User: An arginine on a helix of Porphyromonas structural protein P5 sits between acidic side chains of a designed nanobody.

The target is: MKKSLPRGLRNNNPLNIRRTSDKWRGLAPTQSDPTFCQFIAPEWGVRAAIVILRNYQRRYHLHTLTEILHRYAPTNENHTERYIERVSTRAKIQRDVPLDLANRDLVYRLIEAMWQVECGVPGDPTAINKGLDLAGL

The starting binder is: QVKLEESGGGLVQAGGSLRLSCAASGSISDDSVMGWFRQAPGKEREFVADIRLDDGYTYYADSVKGRFTIYRDNYKNTVYLQMNSLKPEDTAVYYCNAMGPDSGVEYWGQGTQVTVSS

Here is the predicted structure of the unmutated complex.
């Protein structure tokens, strides 16, 4: 008997990246979720999330946790504020200080905290480290 | 697919002004960013300026700050680069660029030549 898994874990997309016209590396050949991407393994979803954060900084000029999460999770003020607080606390990242996305340890903690918010469970260290490797960290 | 068409390049004397235009055709989302890069002969392509289409936030390279202004058309997917107080060092091919909101898929125009004579 299979146990129910959070949607992000079922999709190998622990950061719940939405489907667009983008052709992410590591997408599964079958895409059965109408809203979220499905990857062949979770490290590809982690890599994709890191690429998104880099582009936020490079082209959208979003540098702090607050700025980034307002774009990443824009649902409403209360939801986004709670998301920021949870990630800031869990990852030990000050919310209004510019992030160094070249710092592997910082990115690990950020991704792990976002994974917890998105999936409701701690991030898998093996998948996160593989994703960091794929993103060149 | 998004297609970008630049116009407005040309020859101008130092101290002069030019306005570049970039029209996007095809499907471009309002949460995209559009901007300009330039490449002088023998140099790497460098960032000039960009603008977020949803809220109009602008960002400039230090070398053009205060001289160049980027802005968007209220109607459509068109951005402009007003270039004032032009210097010979601004001579380059100027490329329009657009980036989608998530994956960072980039679209590039064909480029328009700007030549600033001394």
């Amino acid at each position: 008997m299979k146990k129910s898994l959070p949607r992000g874990l079922r999709n190998n997309n622990p950061l719940n990246i939405r489907r667009t016209s983008d052709k992410w590396r590591g997408l599964a050949p079958t895409q059965s979720d109408p809203t979220f991407c499905q990857f062949i393994a979770p490290e590809w979803g982690v890599r994709a999330a890191i690429v998104i954060l880099r582009n936020y900084q490079r082209r959208y000029h979003l540098h702090t946790l607050t700025e980034i999460l307002h774009r990443y999770a824009p649902t409403n003020e209360n939801h986004t504020e709670r998301y920021i607080e949870r990630v800031s606390t869990r990852a030990k990242i000050q919310r209004d200080v510019p992030l160094d996305l070249a710092n592997r340890d910082l990115v690990y903690r950020l991704i792990e905290a976002m994974w917890q918010v998105e999936c409701g469970v701690p991030g898998d260290p093996t998948a996160i480290n593989k994703g960091l490797d794929l993103a060149g960290l | 697919q998004v297609k970008l068409e630049e116009s407005g390049g040309g020859l101008v004397q130092a101290g002069g002004s030019l306005r570049l235009s970039c029209a996007a055709s095809g499907s471009i989302s309002d949460d995209s960013v559009m901007g300009w890069f330039r490449q002088a002969p023998g140099k790497e392509r460098e960032f000039v300026a960009d603008i977020r289409l949803d809220d109009g936030y602008t960002y400039y390279a230090d070398s053009v700050k205060g001289r160049f202004t980027i802005y968007r058309d209220n109607y459509k997917n068109t951005v402009y680069l007003q270039m004032n107080s032009l210097k010979p060092e601004d001579t380059a091919v100027y490329y329009c660029n657009a980036m989608g909101p998530d994956s960072g898929v980039e679209y590039w125009g064909q480029g328009t030549q700007v030549t600033v004579s001394s």

How do they meet?

Model: All structures and binding effects here are computed, not measured. Numbering runs sequentially along each chain, with no antibody scheme. That arginine, target Arg59, forms salt bridges with binder Asp50 and Glu106, hydrogen-bonds to binder Asn97, and lies against binder Val33, Phe37 and Met99. The binder's CDR2 meets target Tyr60 and His61, while CDR3 reaches target Asp22 and Asn55.

User: True or false: Ser32→Thr/Gly35→Arg/Glu106→Asp would boost the binder's affinity.

Model: False; predicted affinity drops sharply. In CDR1, Ser32 grazes target Tyr60 and Gly35 grazes target Arg59, while CDR3's Glu106 pairs with target Arg58 and Arg59. The variant has no reliable placement. Added positive charge or a shorter acid could be responsible, but the edits are not separated.

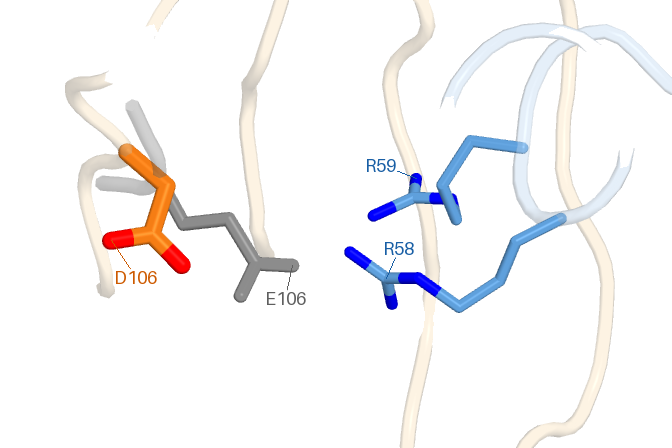
Glu106→Asp is overlaid on the earlier pose near target Arg58 and Arg59, with the old side chain gray, the new one orange and target residues blue. Dashes in these pictures mark polar contacts in a single prediction; the text goes by what most predictions agree on, which may be fewer bonds.

User: Where does the Arg52→Tyr variant land relative to the running best?

Model: Far below it, by prediction. Arg52 in CDR2 rests against target Tyr60 and hydrogen-bonds to its backbone. With tyrosine, no dependable complex emerges, so perhaps a rigid ring fits less easily than a flexible chain.

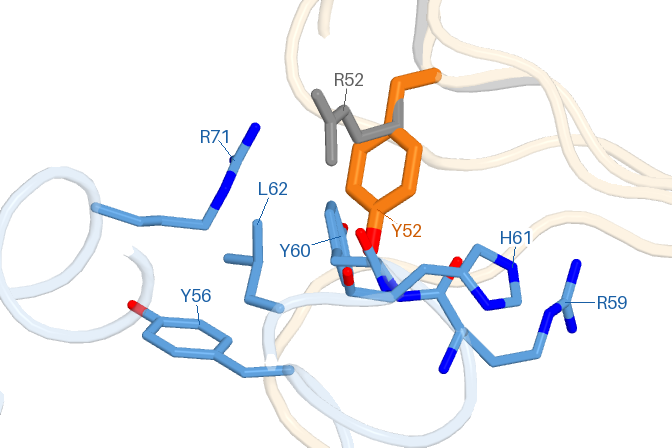
Arg52→Tyr is overlaid on the earlier pose near target Tyr60, His61 and Arg71.

User: How does Ser32→Asn/Val33→Ile/Glu106→Asp change affinity?

Model: It is predicted to lower it greatly. CDR1's Ser32 and Val33 adjoin target Tyr60, and Val33 also meets target Arg59, but the variant's contacts are uncertain. Shortening the salt-bridging Glu106 is again a suspect, though never tested alone.

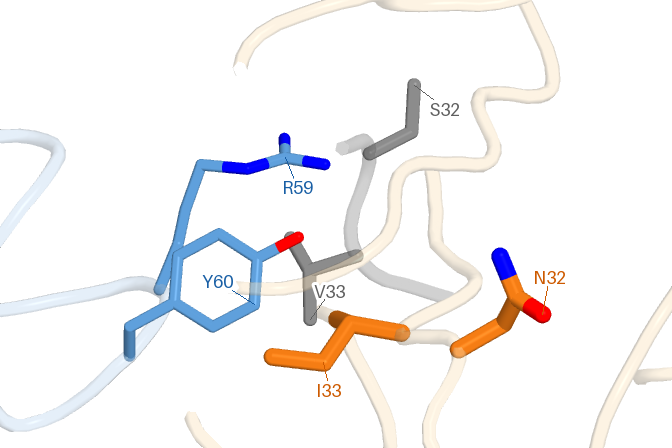
Ser32→Asn/Val33→Ile is shown with target Arg59 and Tyr60.

User: True or false: with Glu106→Tyr, the binder no longer binds as well as the running best.

Model: True, it is expected to bind far less well, and it finds no convincing pose. Neutral tyrosine cannot replace glutamate's salt bridges to target Arg58 and Arg59, which probably explains the loss.

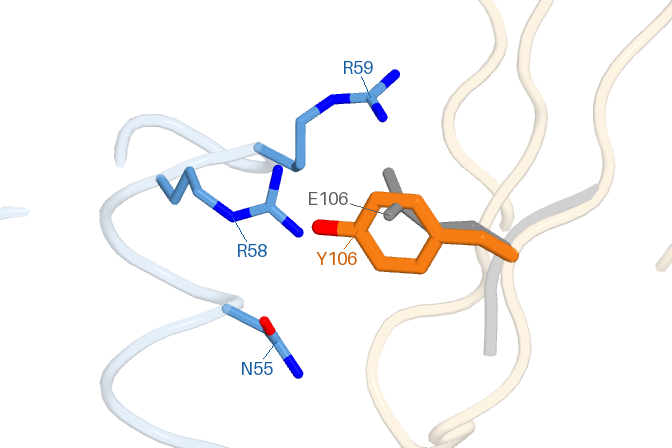
Glu106→Tyr is overlaid on the earlier pose near target Asn55, Arg58 and Arg59.

User: Would the Arg52→His/Asp102→Ser/Gly104→Ile variant bind more weakly than the running best, or more strongly?

Model: Much more weakly, the prediction says. Besides Arg52's hold on target Tyr60, this alters CDR3, where Asp102 skims target Thr20, Asp22 and Ile52, and Gly104 skims target Asn55. The new arrangement is unresolved, and no single edit can be blamed.

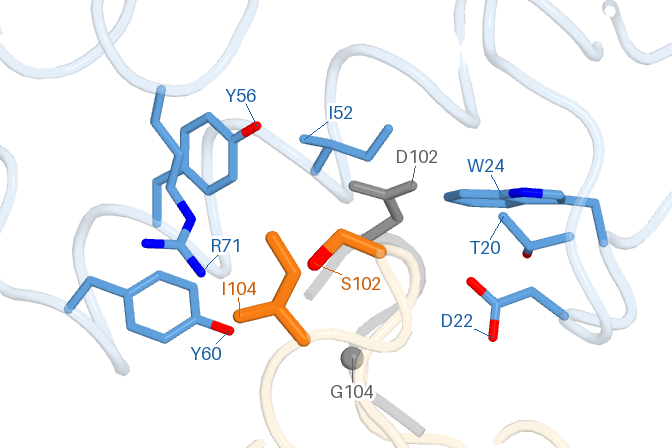
Asp102→Ser/Gly104→Ile is shown with target Thr20, Asp22, Trp24 and Ile52.

User: True or false: Asp31→Ala/Asn97→Tyr/Ser103→Arg would boost affinity.

Model: False; computed affinity falls steeply. CDR1's Asp31 makes backbone hydrogen bonds to target Tyr60 and Arg71. In CDR3, Asn97 hydrogen-bonds to target Arg59, and Ser103 to target Asp22 and Asn55. The bulkier replacements may crowd these spots, but there is no trustworthy pose to confirm it.

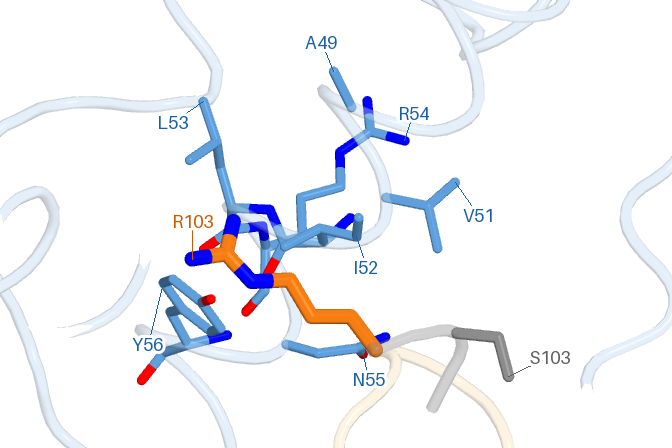
Ser103→Arg is overlaid on the earlier pose near target Val51, Ile52 and Asn55.

User: Where does Gly100→Asn land relative to the running best?

Model: Far above it in the predictions, so it replaces the starting design as the running best. Gly100 in CDR3 only brushes target Tyr60, and asparagine makes no lasting target contact. However, neighbouring Pro101 now settles against target Asn55, Tyr56 and Tyr60, suggesting that replacing flexible glycine reshapes the loop. The gain comes despite lost contacts from binder Asp31, Val33 and Ser103 to target Arg71, Tyr60 and Asn55, respectively.

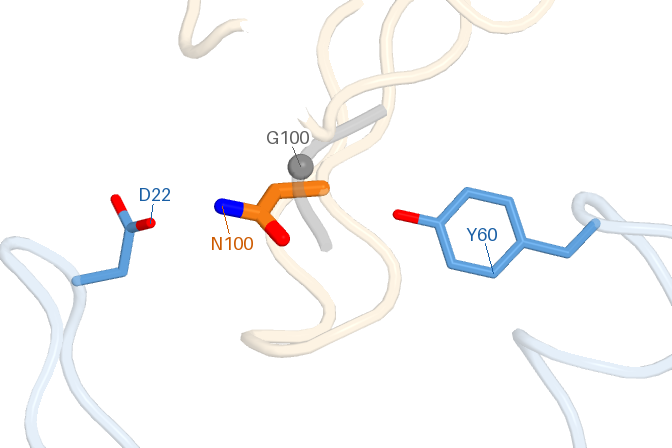
Gly100→Asn is shown with target Asp22 and Tyr60.

User: How does Asp50→Ser change affinity?

Model: Predicted affinity falls a long way. Asp50 in CDR2 forms a salt bridge with target Arg59 and a hydrogen bond with target His61. Serine is shorter and uncharged, which may be why the variant cannot be placed reliably.

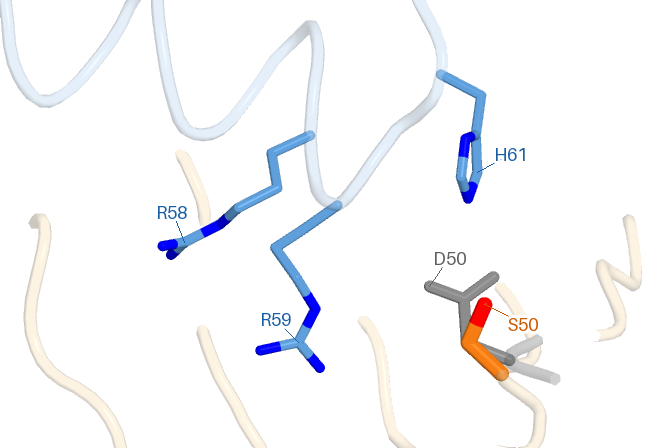
Asp50→Ser is shown with target Arg58, Arg59 and His61.

User: True or false: with Val105→Asn, the binder no longer matches the running best.

Model: True, modelled binding is weaker. Val105 in CDR3 leans on target Asp22, and asparagine keeps that contact while adding a hydrogen bond. The contacts alone don't explain the decline; perhaps the bond fails to repay the cost of shedding water.

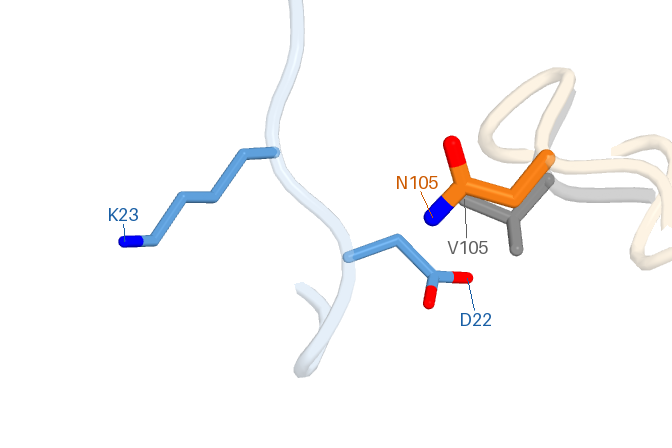
Val105→Asn is shown with target Asp22 and Lys23.

User: Would Met99→Thr make binding weaker or stronger?

Model: Much weaker, as computed. Met99 in CDR3 lies along target Asn55 and Arg59. Short, branched threonine presumably cannot cover the same surface, and no clear binding mode appears.

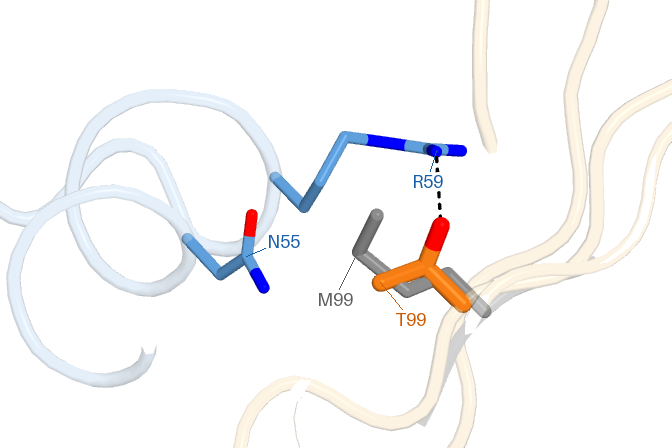
Met99→Thr is shown with target Asn55 and Arg59.

User: True or false: Val33→Thr would boost affinity.

Model: False; expected affinity goes far down. Val33 in CDR1 presses against target Arg59, whereas the variant's pose is uncertain. Threonine has nearly the same shape with a hydroxyl replacing a methyl, so this position seems to need a nonpolar surface.

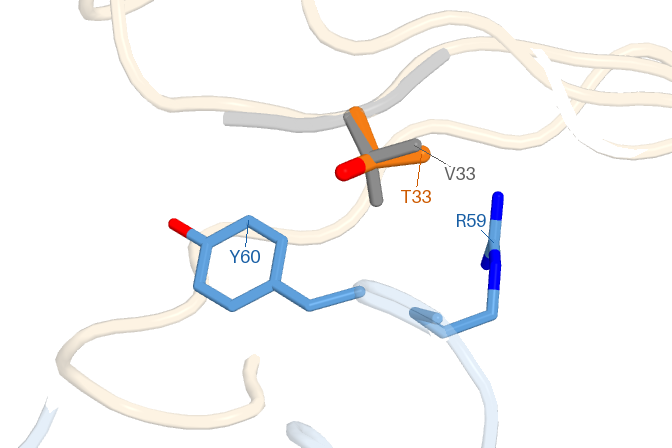
Val33→Thr is overlaid on the earlier pose near target Arg59 and Tyr60.

User: Where does Gly104→Asp land relative to the running best?

Model: Far above it, by prediction, and the edit is carried forward. This CDR3 glycine hardly reaches target Trp24 and Asn55. Aspartate rests on target Trp24, hydrogen-bonds to the backbone of target Arg25 and forms a salt bridge with target Arg47, probably supplying a new anchor. Elsewhere, binder Ser103 and Glu106 regain bonds to target Asn55 and Arg58, respectively, while binder Arg52 loses its hydrogen bond to target Tyr60.

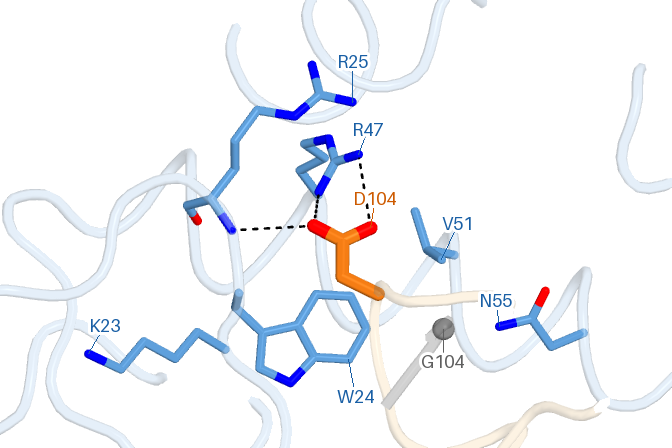
Gly104→Asp is shown with target Trp24, Arg25 and Arg47.

User: How does Ser32→Tyr/Tyr59→Trp/Asp102→Asn change affinity?

Model: It raises predicted affinity, giving a new running best. In CDR1, Tyr32 hydrogen-bonds to target Asp22, where serine has no stable contact. In CDR2, Trp59 lies against target His61 as tyrosine does. In CDR3, Asn102 keeps the packing and hydrogen bond that aspartate by now makes with target Tyr56.

Binder Arg52 recovers its bond to target Tyr60, binder Asp50 shifts its packing from target His61 to Arg59, and binder Asp31 loses a salt bridge to target Arg71. Tyr32's longer reach may help, but the credit cannot be divided.

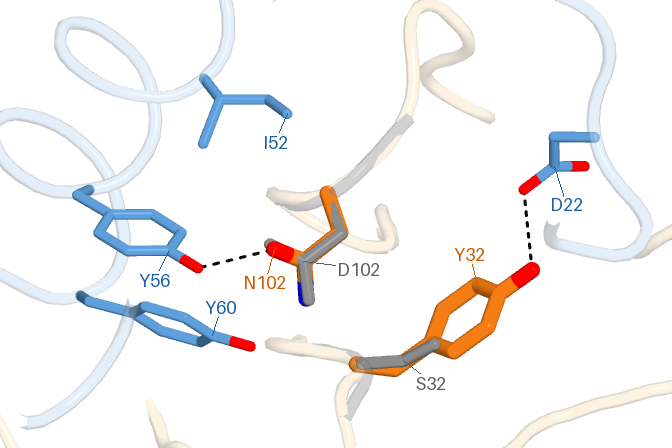
Ser32→Tyr/Asp102→Asn is shown with target Asp22, Tyr56 and Tyr60.

User: True or false: with Arg52→Tyr on this design, the binder no longer binds as well as the running best.

Model: True, it is predicted to bind less well, though this time a pose holds. Tyrosine keeps the packing and hydrogen bond with target Tyr60 and removes a positive charge near target Arg71. The cost may lie elsewhere: binder Pro101 leaves target Asn55 and Tyr56, and binder Asp31 loses its bond to target Tyr60. New contacts from binder Tyr32 and Asn100 to target Asp22, and binder Val33 to target Tyr60, apparently don't compensate.

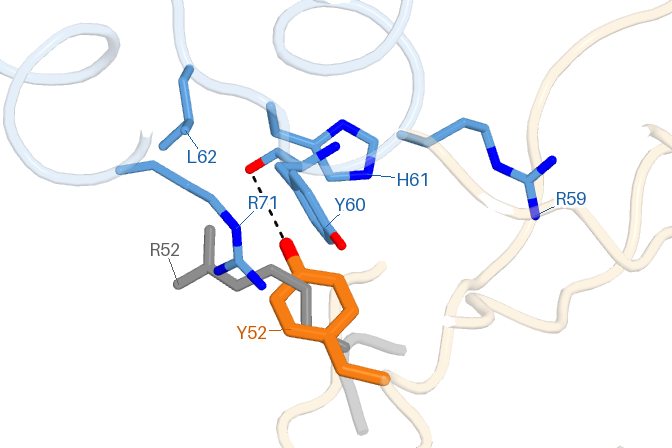
Arg52→Tyr is shown with target Tyr60, His61 and Arg71.

User: Would the Asp50→Glu variant bind more weakly or more strongly?

Model: More weakly, as modelled. Glutamate preserves this CDR2 position's contacts with target Arg59 and His61, and binder Val33 gains contact with target Tyr60. Nothing there explains the loss, though the longer chain may fit with some strain.

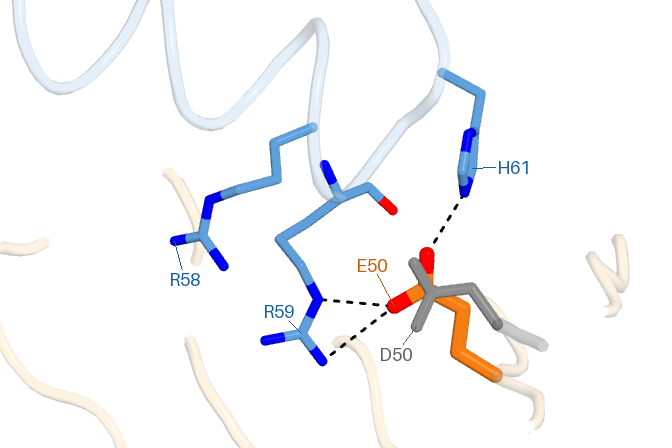
Asp50→Glu is shown with target Arg58, Arg59 and His61.

User: Which design comes out best, and what does this target want?

Model: The best carries Ser32→Tyr/Tyr59→Trp/Gly100→Asn/Asp102→Asn/Gly104→Asp. It is predicted to bind far better than the start, with a confidently modelled interface.

Its sequence is: QVKLEESGGGLVQAGGSLRLSCAASGSISDDYVMGWFRQAPGKEREFVADIRLDDGYTWYADSVKGRFTIYRDNYKNTVYLQMNSLKPEDTAVYYCNAMNPNSDVEYWGQGTQVTVSS

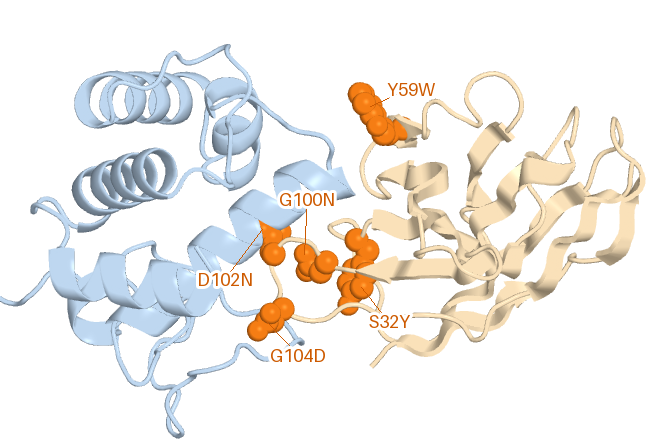
The final complex shows the target in pale blue and the binder in pale orange, with side chains that differ from the start as orange spheres.

The predictions favor surrounding target Arg59 with the binder's acidic Asp50 and Glu106, nonpolar Val33, Phe37 and Met99, and hydrogen-bonding Asn97. They also favor binder Asp104 facing target Trp24, Arg25 and Arg47, and binder Asn100, which seems to seat Pro101 against the target helix. Binder Arg52 suits target Tyr60, and binder Val105 suits target Asp22. Binder Tyr32, Trp59 and Asn102 are supported only as a group.

In the binder, the predictions argue against removing the acids at 50 and 106, lengthening Asp50, shortening Met99, making Val33 or Val105 polar, or putting tyrosine at 52, even where the replacement keeps the old contacts or adds a hydrogen bond.